# Editing a nanobody against Synechocystis glutaminase

The target is glutaminase (glsA) from Synechocystis sp.

Target sequence: MGIGVNSDPKVVHHQSIPKPNAMAIANYRAITTKQWQTWVEAARLQALNGKLPQYIPQLSLVDPGNFALDIGDQNGIIYEAGDTDLTFSLMSVVKPFLWLYILHHRGWQWAEQKVGDRPSHLPFNSVEQLEQDGGYPRNTMVNSGAICLAGHIPGATIEQRCENFLTWLNHTAQCQLWLDQELLASVHSLPNPRNLAIAHLLAAKGYVEDATLALETYNQLCCLSGCLKDLFKLGLMLQCPQPPLQPDTTARVKATMAKAGLYEMSEAFFRRTGFICKSGVSGLILACLPAPSPTIFACYSPPLNEEGNPVAPLALLEFLAEFTSRN

Starting nanobody, numbered sequentially along the chain: EVQLVESGGGLVQPGGSLRLSCAASGFTFSSYGMAWYRQAPGKGRELVAGIYSGGSTSYADSVKGRFTISRDNAKNTLYLQMNSLRPEDTAVYYCATAQWDSKGTLEIYWGQGTLVTVSS

The predicted pose of the binder on its target:
């Protein structure tokens, strides 16, 4: 039993939910290398209980043992593990940055006419939720919201729209993201009738002008790829925005992530931990951790739980949450 | 109660082969991923191979192409076929699995280990 995890933790207690500041006092630099190594070992063992997504062929073929972790702040990396040169697609992790793009260029007043900022009561790809809401997407972390926003990126062609977004994101976050053409082909090889229905409903209700352009732009954005360094820099941009990004704009994006970034568990997880997260089905979690110095957690591990959240990154966040509750 | 019992270790010459077994009981074996770890004298424990609940496998770079992890769900047994053994493969080999307990604590279950010695 000599593994680092306490067999009788006090983690079951939502006794610290009242304010994020009460939960936010943690010195992640005080965590020892041995403690990190123990937590990473446990998280990667737990990942053996996850599964690769089967509905996108390219993602089902990755090495499920792939792992990369960076945690740090604007002053640098606190801890790093795994193979940080591994590349991966952003998939749904792109959605916060699409929201950021639209808010930055169009402003909140325009954006709220196109998408809401409320949690969904049905799955992230639900046509039924969109129908019940008259074509108005619940939020930007679900497919209806992201497809709607993708339909509003400027450009005459799908490729120009993706390039406009990609160029902006790479410049603003100082990333080296690219469009993975092989992954895009894999996405195209399988029908997605739910996303198609969503795009047509958005167009029929006047939320996008062209269903095909909106859907295919969204598909390309999900296939934007990078490495762990890029993911960390994306998190740094959210936590430490630099001009011309306004702090209020990144704060709105983080508020949406807290409500909807982890599927069904989003609000409860944020309320318990103060961690603001976005997961992606390629195996990513990007999280903004409250701390005296704003902290970024970026982790890649392909196996997913049944809700679609990556198993090892979630386990690591649970260990971090337990660490902060013991202070 | 989860129990894991390794067997099949021993002394072998470089280039030789061994097959390790891990008998599992106390849980629904087919529902959980399993791993082999090893620990050489004076070194930390390292992951050797994993088999996921969905059937996918993964290997440490140092053993790729030489070792094969497999399982027999009908017998509740995990295997590690080790070929082309080298002196640096000398270690105690452990099987492991992880489960969340009812208190929300992640528990890692280890076997007692089986010693593999690769000696010229």
């Amino acid at each position: 039993m000599g593994i680092g995890v306490n067999s009788d933790p006090k983690v079951v207690h939502h006794q610290s939910i009242p304010k994020p500041n009460a939960m936010a006092i943690a010195n992640y630099r005080a965590i020892t290398t041995k403690q990190w190594q123990t937590w990473v070992e446990a998280a990667r063992l737990q990942a053996l209980n996850g599964k690769l997504p089967q509905y996108i062929p390219q993602l089902s073929l990755v090495d499920p043992g792939n792992f990369a972790l960076d945690i740090g702040d604007q002053n640098g990396i606190i801890y790093e593990a795994g193979d940080t040169d591994l590349t991966f697609s952003l998939m749904s992790v792109v959605k916060p940055f699409l929201w950021l793009y639209i808010l930055h260029h169009r402003g909140w007043q325009w954006a709220e006419q196109k998408v809401g900022d409320r949690p969904s009561h049905l799955p992230f790809n639900s046509v039924e939720q969109l129908e019940q809401d008259g074509g108005y997407p619940r939020n930007t972390m679900v497919n209806s919201g992201a497809i709607c926003l993708a339909g509003h990126i400027p450009g005459a062609t799908i490729e120009q729209r993706c390039e406009n977004f990609l160029t902006w994101l790479n410049h603003t976050a100082q990333c080296q993201l690219w469009l993975d053409q092989e992954l895009l082909a894999s996405v195209h090889s399988l029908p997605n009738p739910r996303n198609l229905a969503i795009a047509h409903l958005l167009a029929a209700k006047g939320y996008v002008e062209d269903a095909t352009l909106a859907l295919e732009t969204y598909n390309q954005l999900c296939c934007l790829s990078g490495c762990l360094k890029d993911l960390f820099k994306l998190g740094l941009m959210l936590q430490c925005p630099q001009p011309p990004l306004q702090p209020d704009t990144t704060a709105r994006v983080k508020a949406t992530m807290a409500k909807a970034g982890l599927y069904e568990m989003s609000e409860a997880f944020f309320r318990r931990t103060g961690f603001i997260c976005k997961s992606g089905v390629s195996g990513l979690i990007l999280a903004c951790l409250p701390a005296p110095s704003p902290t970024i957690f970026a982790c890649y591990s392909p196996p997913l739980n049944e809700e679609g959240n990556p198993v090892a990154p979630l386990a690591l966040l649970e260990f971090l949450a337990e660490f902060t509750s013991r202070n | 109660e989860v129990q894991l019992v390794e067997s099949g270790g021993g002394l072998v010459q470089p280039g030789g082969s061994l097959r390790l077994s891990c008998a599992a009981s106390g849980f629904t074996f087919s529902s959980y991923g399993m791993a082999w770890y090893r620990q050489a004298p004076g070194k930390g424990r390292e992951l050797v191979a994993g088999i996921y609940s969905g059937g996918s496998t993964s290997y440490a770079d140092s053993v790729k192409g030489r070792f094969t992890i497999s399982r027999d769900n009908a017998k509740n047994t995990l295997y590690l076929q080790m070929n082309s053994l080298r002196p640096e493969d000398t270690a105690v080999y452990y099987c492991a699995t992880a489960q969340w307990d009812s208190k929300g604590t992640l528990e890692i279950y280890w076997g007692q280990g089986t010693l593999v010695t690769v000696s010229s």

All structures and binding effects here are computed, not measured.

## A98S/L106Y

With A98S/L106Y, both in CDR3, predicted binding is far weaker than for the starting design, our first template. There, A98 rests against target L45 and hydrogen bonds through its backbone to target N49, while L106 covers target A42, Q46 and F319. The edits add hydroxyls and bulk at this patch, but the variant has no reliable modelled pose, so neither can be singled out. Both are dropped.

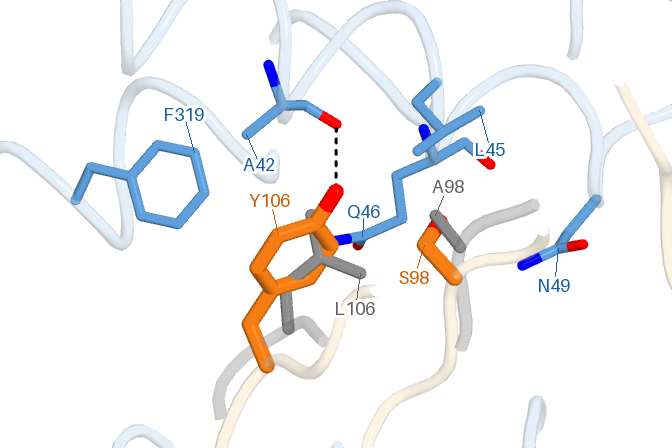
A98S/L106Y, with old side chains in gray, new ones in orange, and target A42, L45, Q46, N49 and F319 in blue. Here and below, any dashes link polar atoms that lie close in one sampled model; only those that persist from model to model count as bonds in the text.

## A98N

A98N alone also makes predicted binding far weaker. No dependable pose emerges to compare with alanine's contact on target L45. Plausibly, a larger, polar amide is hard to fit so close to the target helix. The template keeps A98.

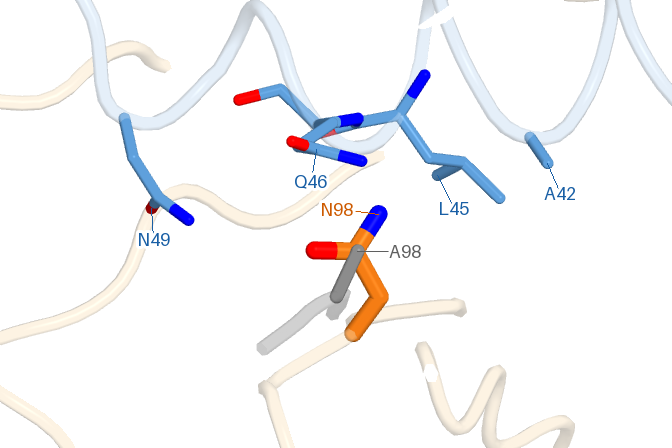
A98N beside target A42, L45, Q46 and N49.

## A98S/T105H/L106F

Predicted binding is far weaker for the CDR3 combination A98S/T105H/L106F. S98 adds hydrogen bonds to the backbone of target L45 and Q46, F106 keeps leucine's partners, and position 105 still makes no lasting contact. Elsewhere, binder S53 gains contact with target N49, but framework R45 loses its salt bridge to target E41. That loss may contribute, though it cannot be traced to one edit. The template stands.

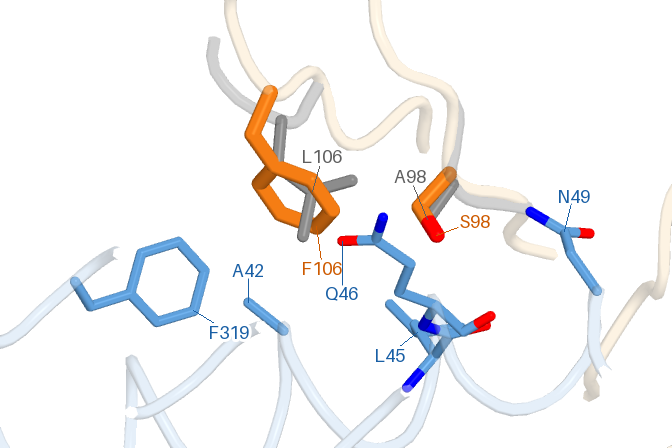
A98S and L106F near target A42, L45, Q46, N49 and F319.

## I108Q

I108Q, late in CDR3, gives stronger predicted binding and becomes the template. Glutamine lies against target A42 and L45 just as isoleucine does. The new contacts are elsewhere: binder A35 meets target L48, and binder S53 meets target N49. Glutamine's methylenes can preserve packing while its amide tolerates water, and removing isoleucine's branch may let the nanobody settle better against the helix.

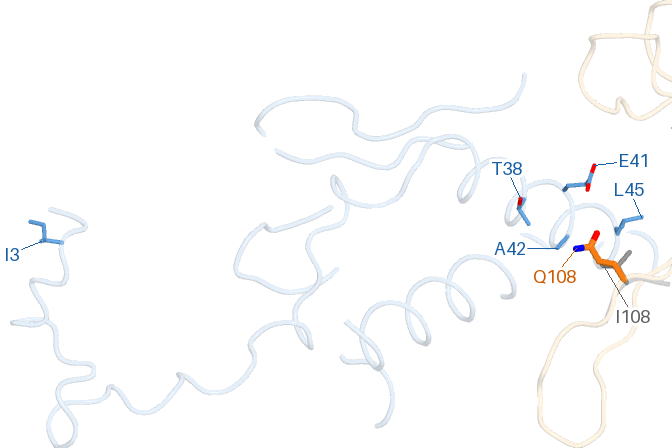
I108Q with target I3, T38, E41, A42 and L45.

## L106R

L106R leaves predicted binding far weaker and is discarded. Leucine's contacts with target A42, Q46 and F319 give way to a complex that cannot be placed with confidence. A likely reading is that a charged side chain suits this partly hydrophobic patch poorly, at least with the rest of CDR3 as it stands.

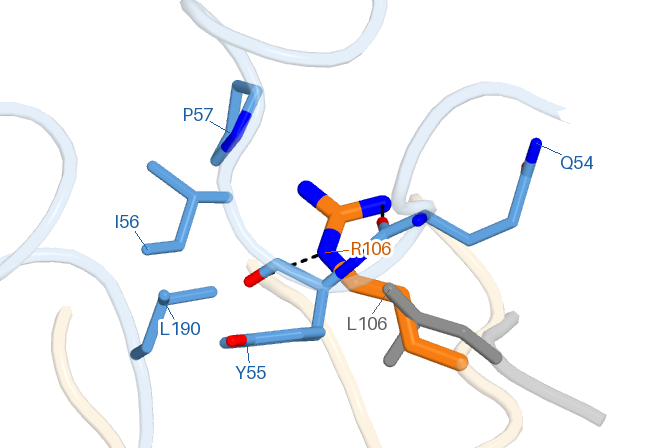
L106R with the old binder overlaid on the new pose, near target Q54, Y55, I56, P57 and L190.

## S53N

With S53N in CDR2, predicted binding is about the same. Asparagine keeps the hydrogen bonds to the backbone of target L48 and N49, loses the one to target G50, and reaches target K51. The L48 bond uses the binder's own backbone, which may explain the tolerance. Binder W100 also trades target A315 and E318 for V11 and H13. The template retains serine.

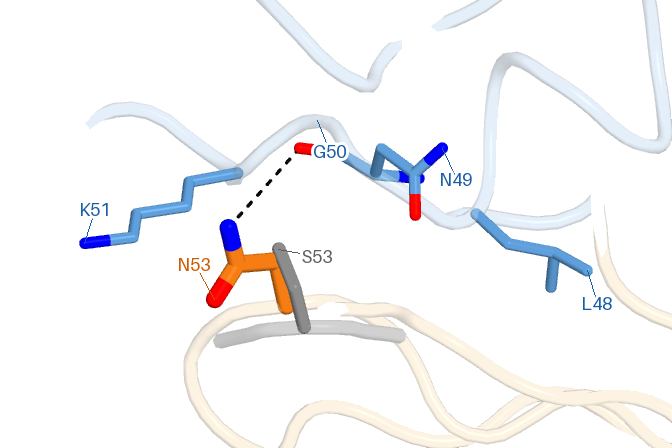
S53N alongside target L48, N49, G50 and K51.

## A98S/L106W

A98S/L106W leaves predicted binding essentially unchanged. The pose shifts: W106 gives up target A42 and F319 but hydrogen bonds to target Q46, which S98 now touches too. Binder S58 gains hydrogen bonds to target D63 and G65, while binder W100 loses target Q46, A315 and E318. Gains and losses appear to cancel, and the pair is not adopted.

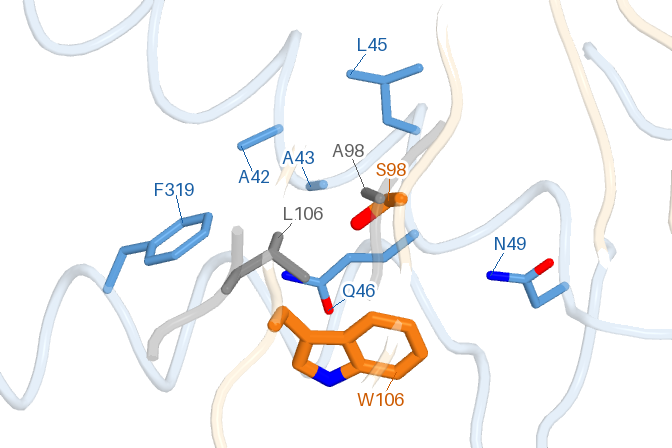
A98S/L106W among target A42, A43, L45, Q46, N49 and F319.

## A98S

On its own, A98S makes little difference to predicted binding, so the template is unchanged. Serine keeps alanine's contacts and adds packing and a hydrogen bond with target Q46, while binder A35 and S58 lose their hold on target L48 and P64, respectively. This tolerance suggests that the early losses with A98S involve its companion edits, although those variants also lack Q108.

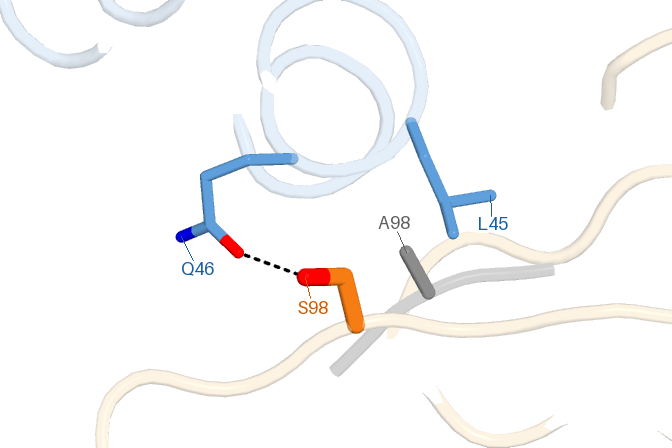
A98S next to target L45 and Q46.

## A98S/L106W/E107T

Predicted binding is slightly stronger with A98S/L106W/E107T, and all three edits enter the template. The pose shifts again. S98 lies against target L45 and Q46, while W106 leaves target A42 and F319, hydrogen bonds to Q46 and extends over N49.

Only E107T separates this variant from the neutral A98S/L106W, yet this CDR3 position has no stable target contact before or after. Its small benefit is probably indirect, perhaps through loop shape or charge.

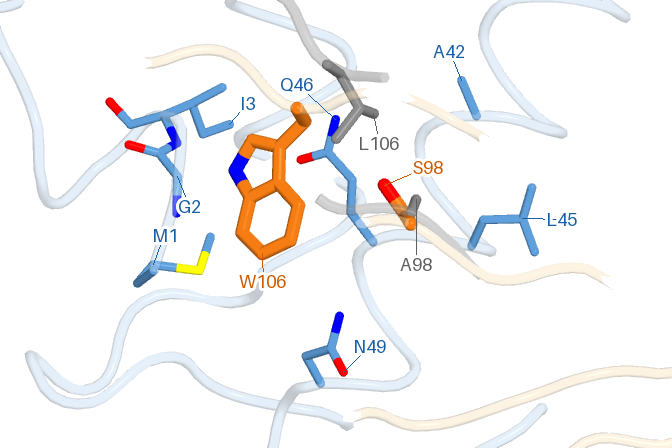
A98S and L106W with target A42, L45, Q46, N49 and the N-terminal M1 to I3.

## Q99T/K103S/W106R/Q108D

The CDR3 set Q99T/K103S/W106R/Q108D makes predicted binding slightly stronger and is carried forward. R106 keeps the hydrogen bond to target Q46 but loses N49, and the shorter D108 touches target L45 without reaching A42. Positions 99 and 103 remain without steady partners. In CDR2, S58 gains hydrogen bonds to target D63 and the G65 backbone, and S53 regains contact with target N49.

No single edit can take the credit. Arginine at 106, so costly earlier, may be acceptable here because the shifted pose already holds this position away from target A42 and F319.

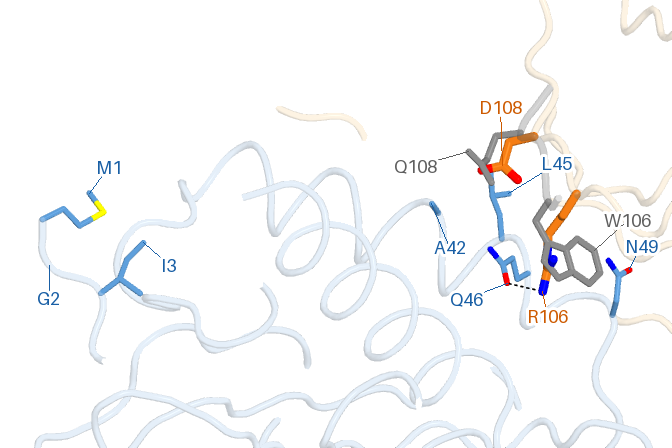
W106R and Q108D near target M1 to I3, A42, L45, Q46 and N49.

## T105K/R106F

T105K/R106F weakens predicted binding and is not kept. K105 forms a salt bridge with target E322 where threonine has no regular partner, but F106 can only lean on target Q46, without arginine's hydrogen bond. Losing that bond may outweigh the new charge pair, though the edits are not tested separately.

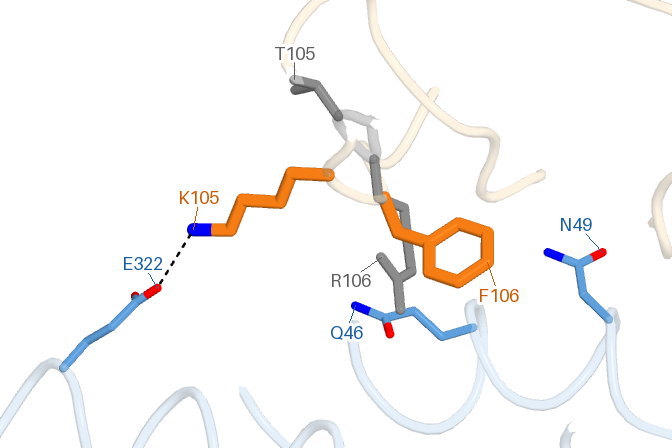
T105K/R106F with target Q46, N49 and E322.

## S102R/R106F/D108Y

For S102R/R106F/D108Y, all in CDR3, predicted binding is slightly weaker. F106 again lacks the hydrogen bond to target Q46, but Y108 supplies one and spreads across target A42, L45 and Q46. Position 102 stays unengaged, and binder S58 loses its bonds to target D63 and G65. The tyrosine hydroxyl may partly offset these losses, but the template stays as it is.

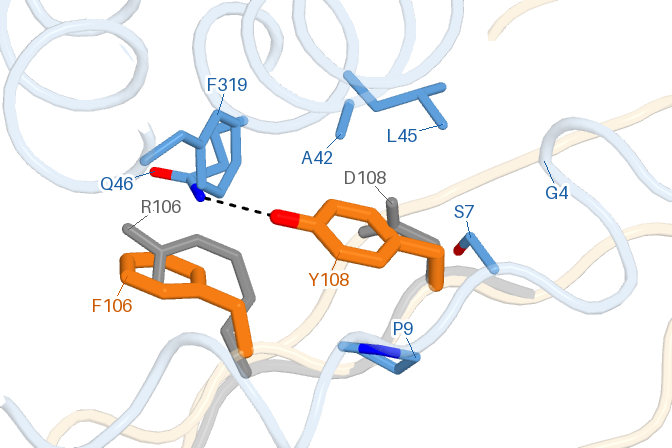
R106F and D108Y with the old binder overlaid on the new pose, near target A42, L45, Q46 and F319.

## S103R/R106M/D108F

S103R/R106M/D108F gives far weaker predicted binding and is dropped. M106 touches target Q46 and F108 covers target A42, L45 and Q46, but neither hydrogen bonds to that glutamine. R103, like serine, finds no lasting partner. Binder S58 again loses its bonds, and framework Y37 comes off target L45. Comparison with the previous variant suggests that extra hydrophobic surface is a poor substitute for a polar partner to Q46, although several edits differ.

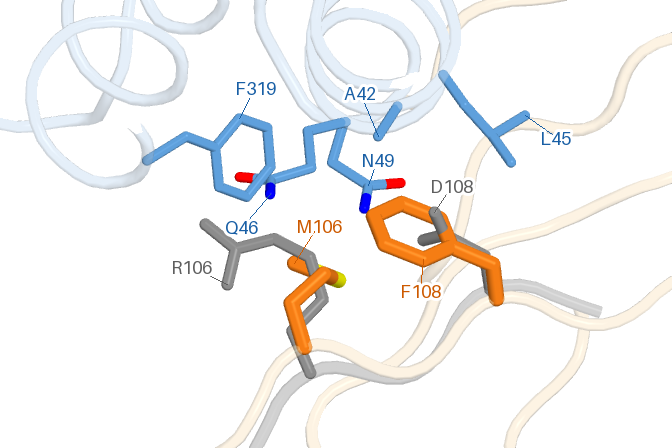
R106M and D108F beside target A42, L45, Q46, N49 and F319.

## G50A/W100R/T105E/R106W/D108Q

Predicted binding is stronger with G50A/W100R/T105E/R106W/D108Q, which becomes the template. W106 keeps the hydrogen bond to target Q46 and recovers contact with N49, while Q108 stays on target L45. R100 gives up tryptophan's contact with target N49, and E105 has no steady partner. Binder position 50, in CDR2, only grazes target L48 as either glycine or alanine.

Tryptophan offers both a hydrogen bond donor and a broad packing surface at 106, which may help, but the contacts do not reveal which edit matters. Binder S58 loses its hydrogen bonds here too, so they seem dispensable.

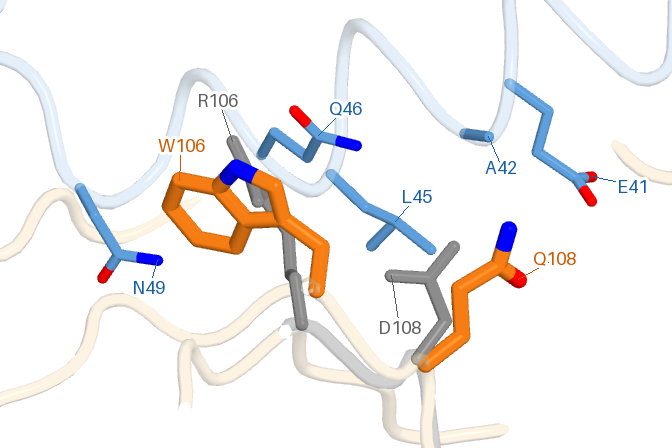
R106W and D108Q with target E41, A42, L45, Q46 and N49.

## Y32L

Y32L in CDR1 leaves predicted binding about level. Either side chain merely brushes target N49, which fits a peripheral position. Binder S53 gains hydrogen bonds to the backbone of target N49 and G50, while binder A96 and W106 lose contact with target L45 and N49, respectively. The template keeps Y32.

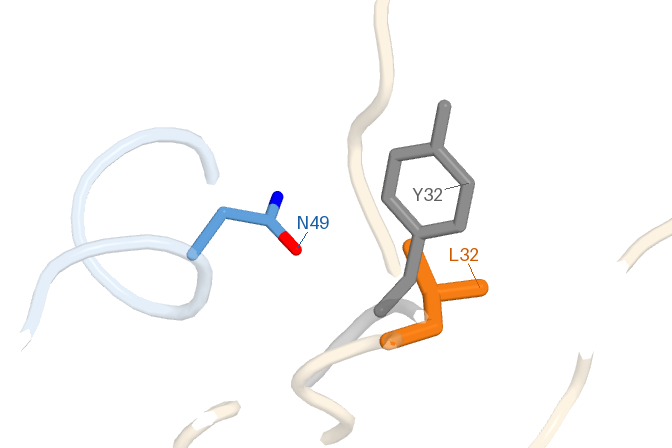
Y32L beside target N49.

## The final design and what the target wants

The best design overall is the template produced by G50A/W100R/T105E/R106W/D108Q. Relative to the start it carries G50A/A98S/Q99T/W100R/K103S/T105E/L106W/E107T/I108Q. Its predicted binding is far stronger, and its interface is modelled with confidence.

Final sequence: EVQLVESGGGLVQPGGSLRLSCAASGFTFSSYGMAWYRQAPGKGRELVAAIYSGGSTSYADSVKGRFTISRDNAKNTLYLQMNSLRPEDTAVYYCATSTRDSSGEWTQYWGQGTLVTVSS

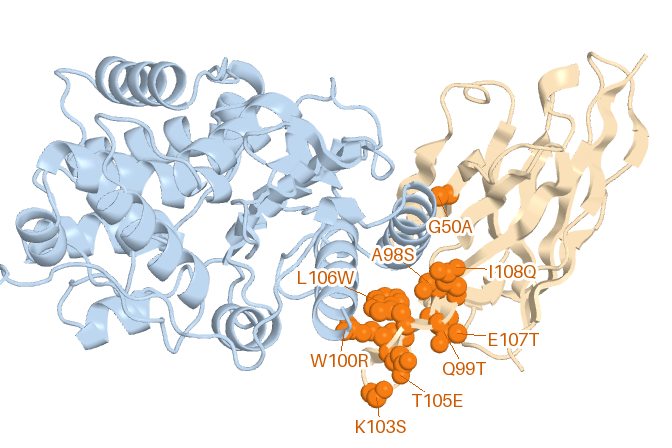
The final complex, with the target in pale blue, the binder in pale orange and side chains that differ from the start as orange spheres.

The predictions favor a binder that covers the target helix from E41 to N49. Binder Y37, A96, S98, Q108 and W110 surround target L45, and binder R45 pairs with target E41. The backbones of binder G33 and S98 hold target N49, and that of binder S53 holds target L48. The aromatic binder Y52 spans target A47, L48, P64 and P303, while binder K64 pairs with target D63. Most of these positions are never edited, so their importance is inferred from contacts alone.

Among the edited positions, the predictions favor a small residue at 98, alanine or serine. At 108 they favor a polar side chain that still touches target L45, with I108Q the only edit that helps as a lone change. In the shifted pose, they favor a residue at 106 that both lies against target Q46 and hydrogen bonds to it: tryptophan or, in a suitable loop, arginine.

They argue against asparagine at 98 and against L106R by itself. Variants with phenylalanine, tyrosine or methionine at 106, or an aromatic ring at 108, all have weaker predicted binding, though always alongside other edits. Around target Q46, avoid trading a hydrogen bond for hydrophobic bulk.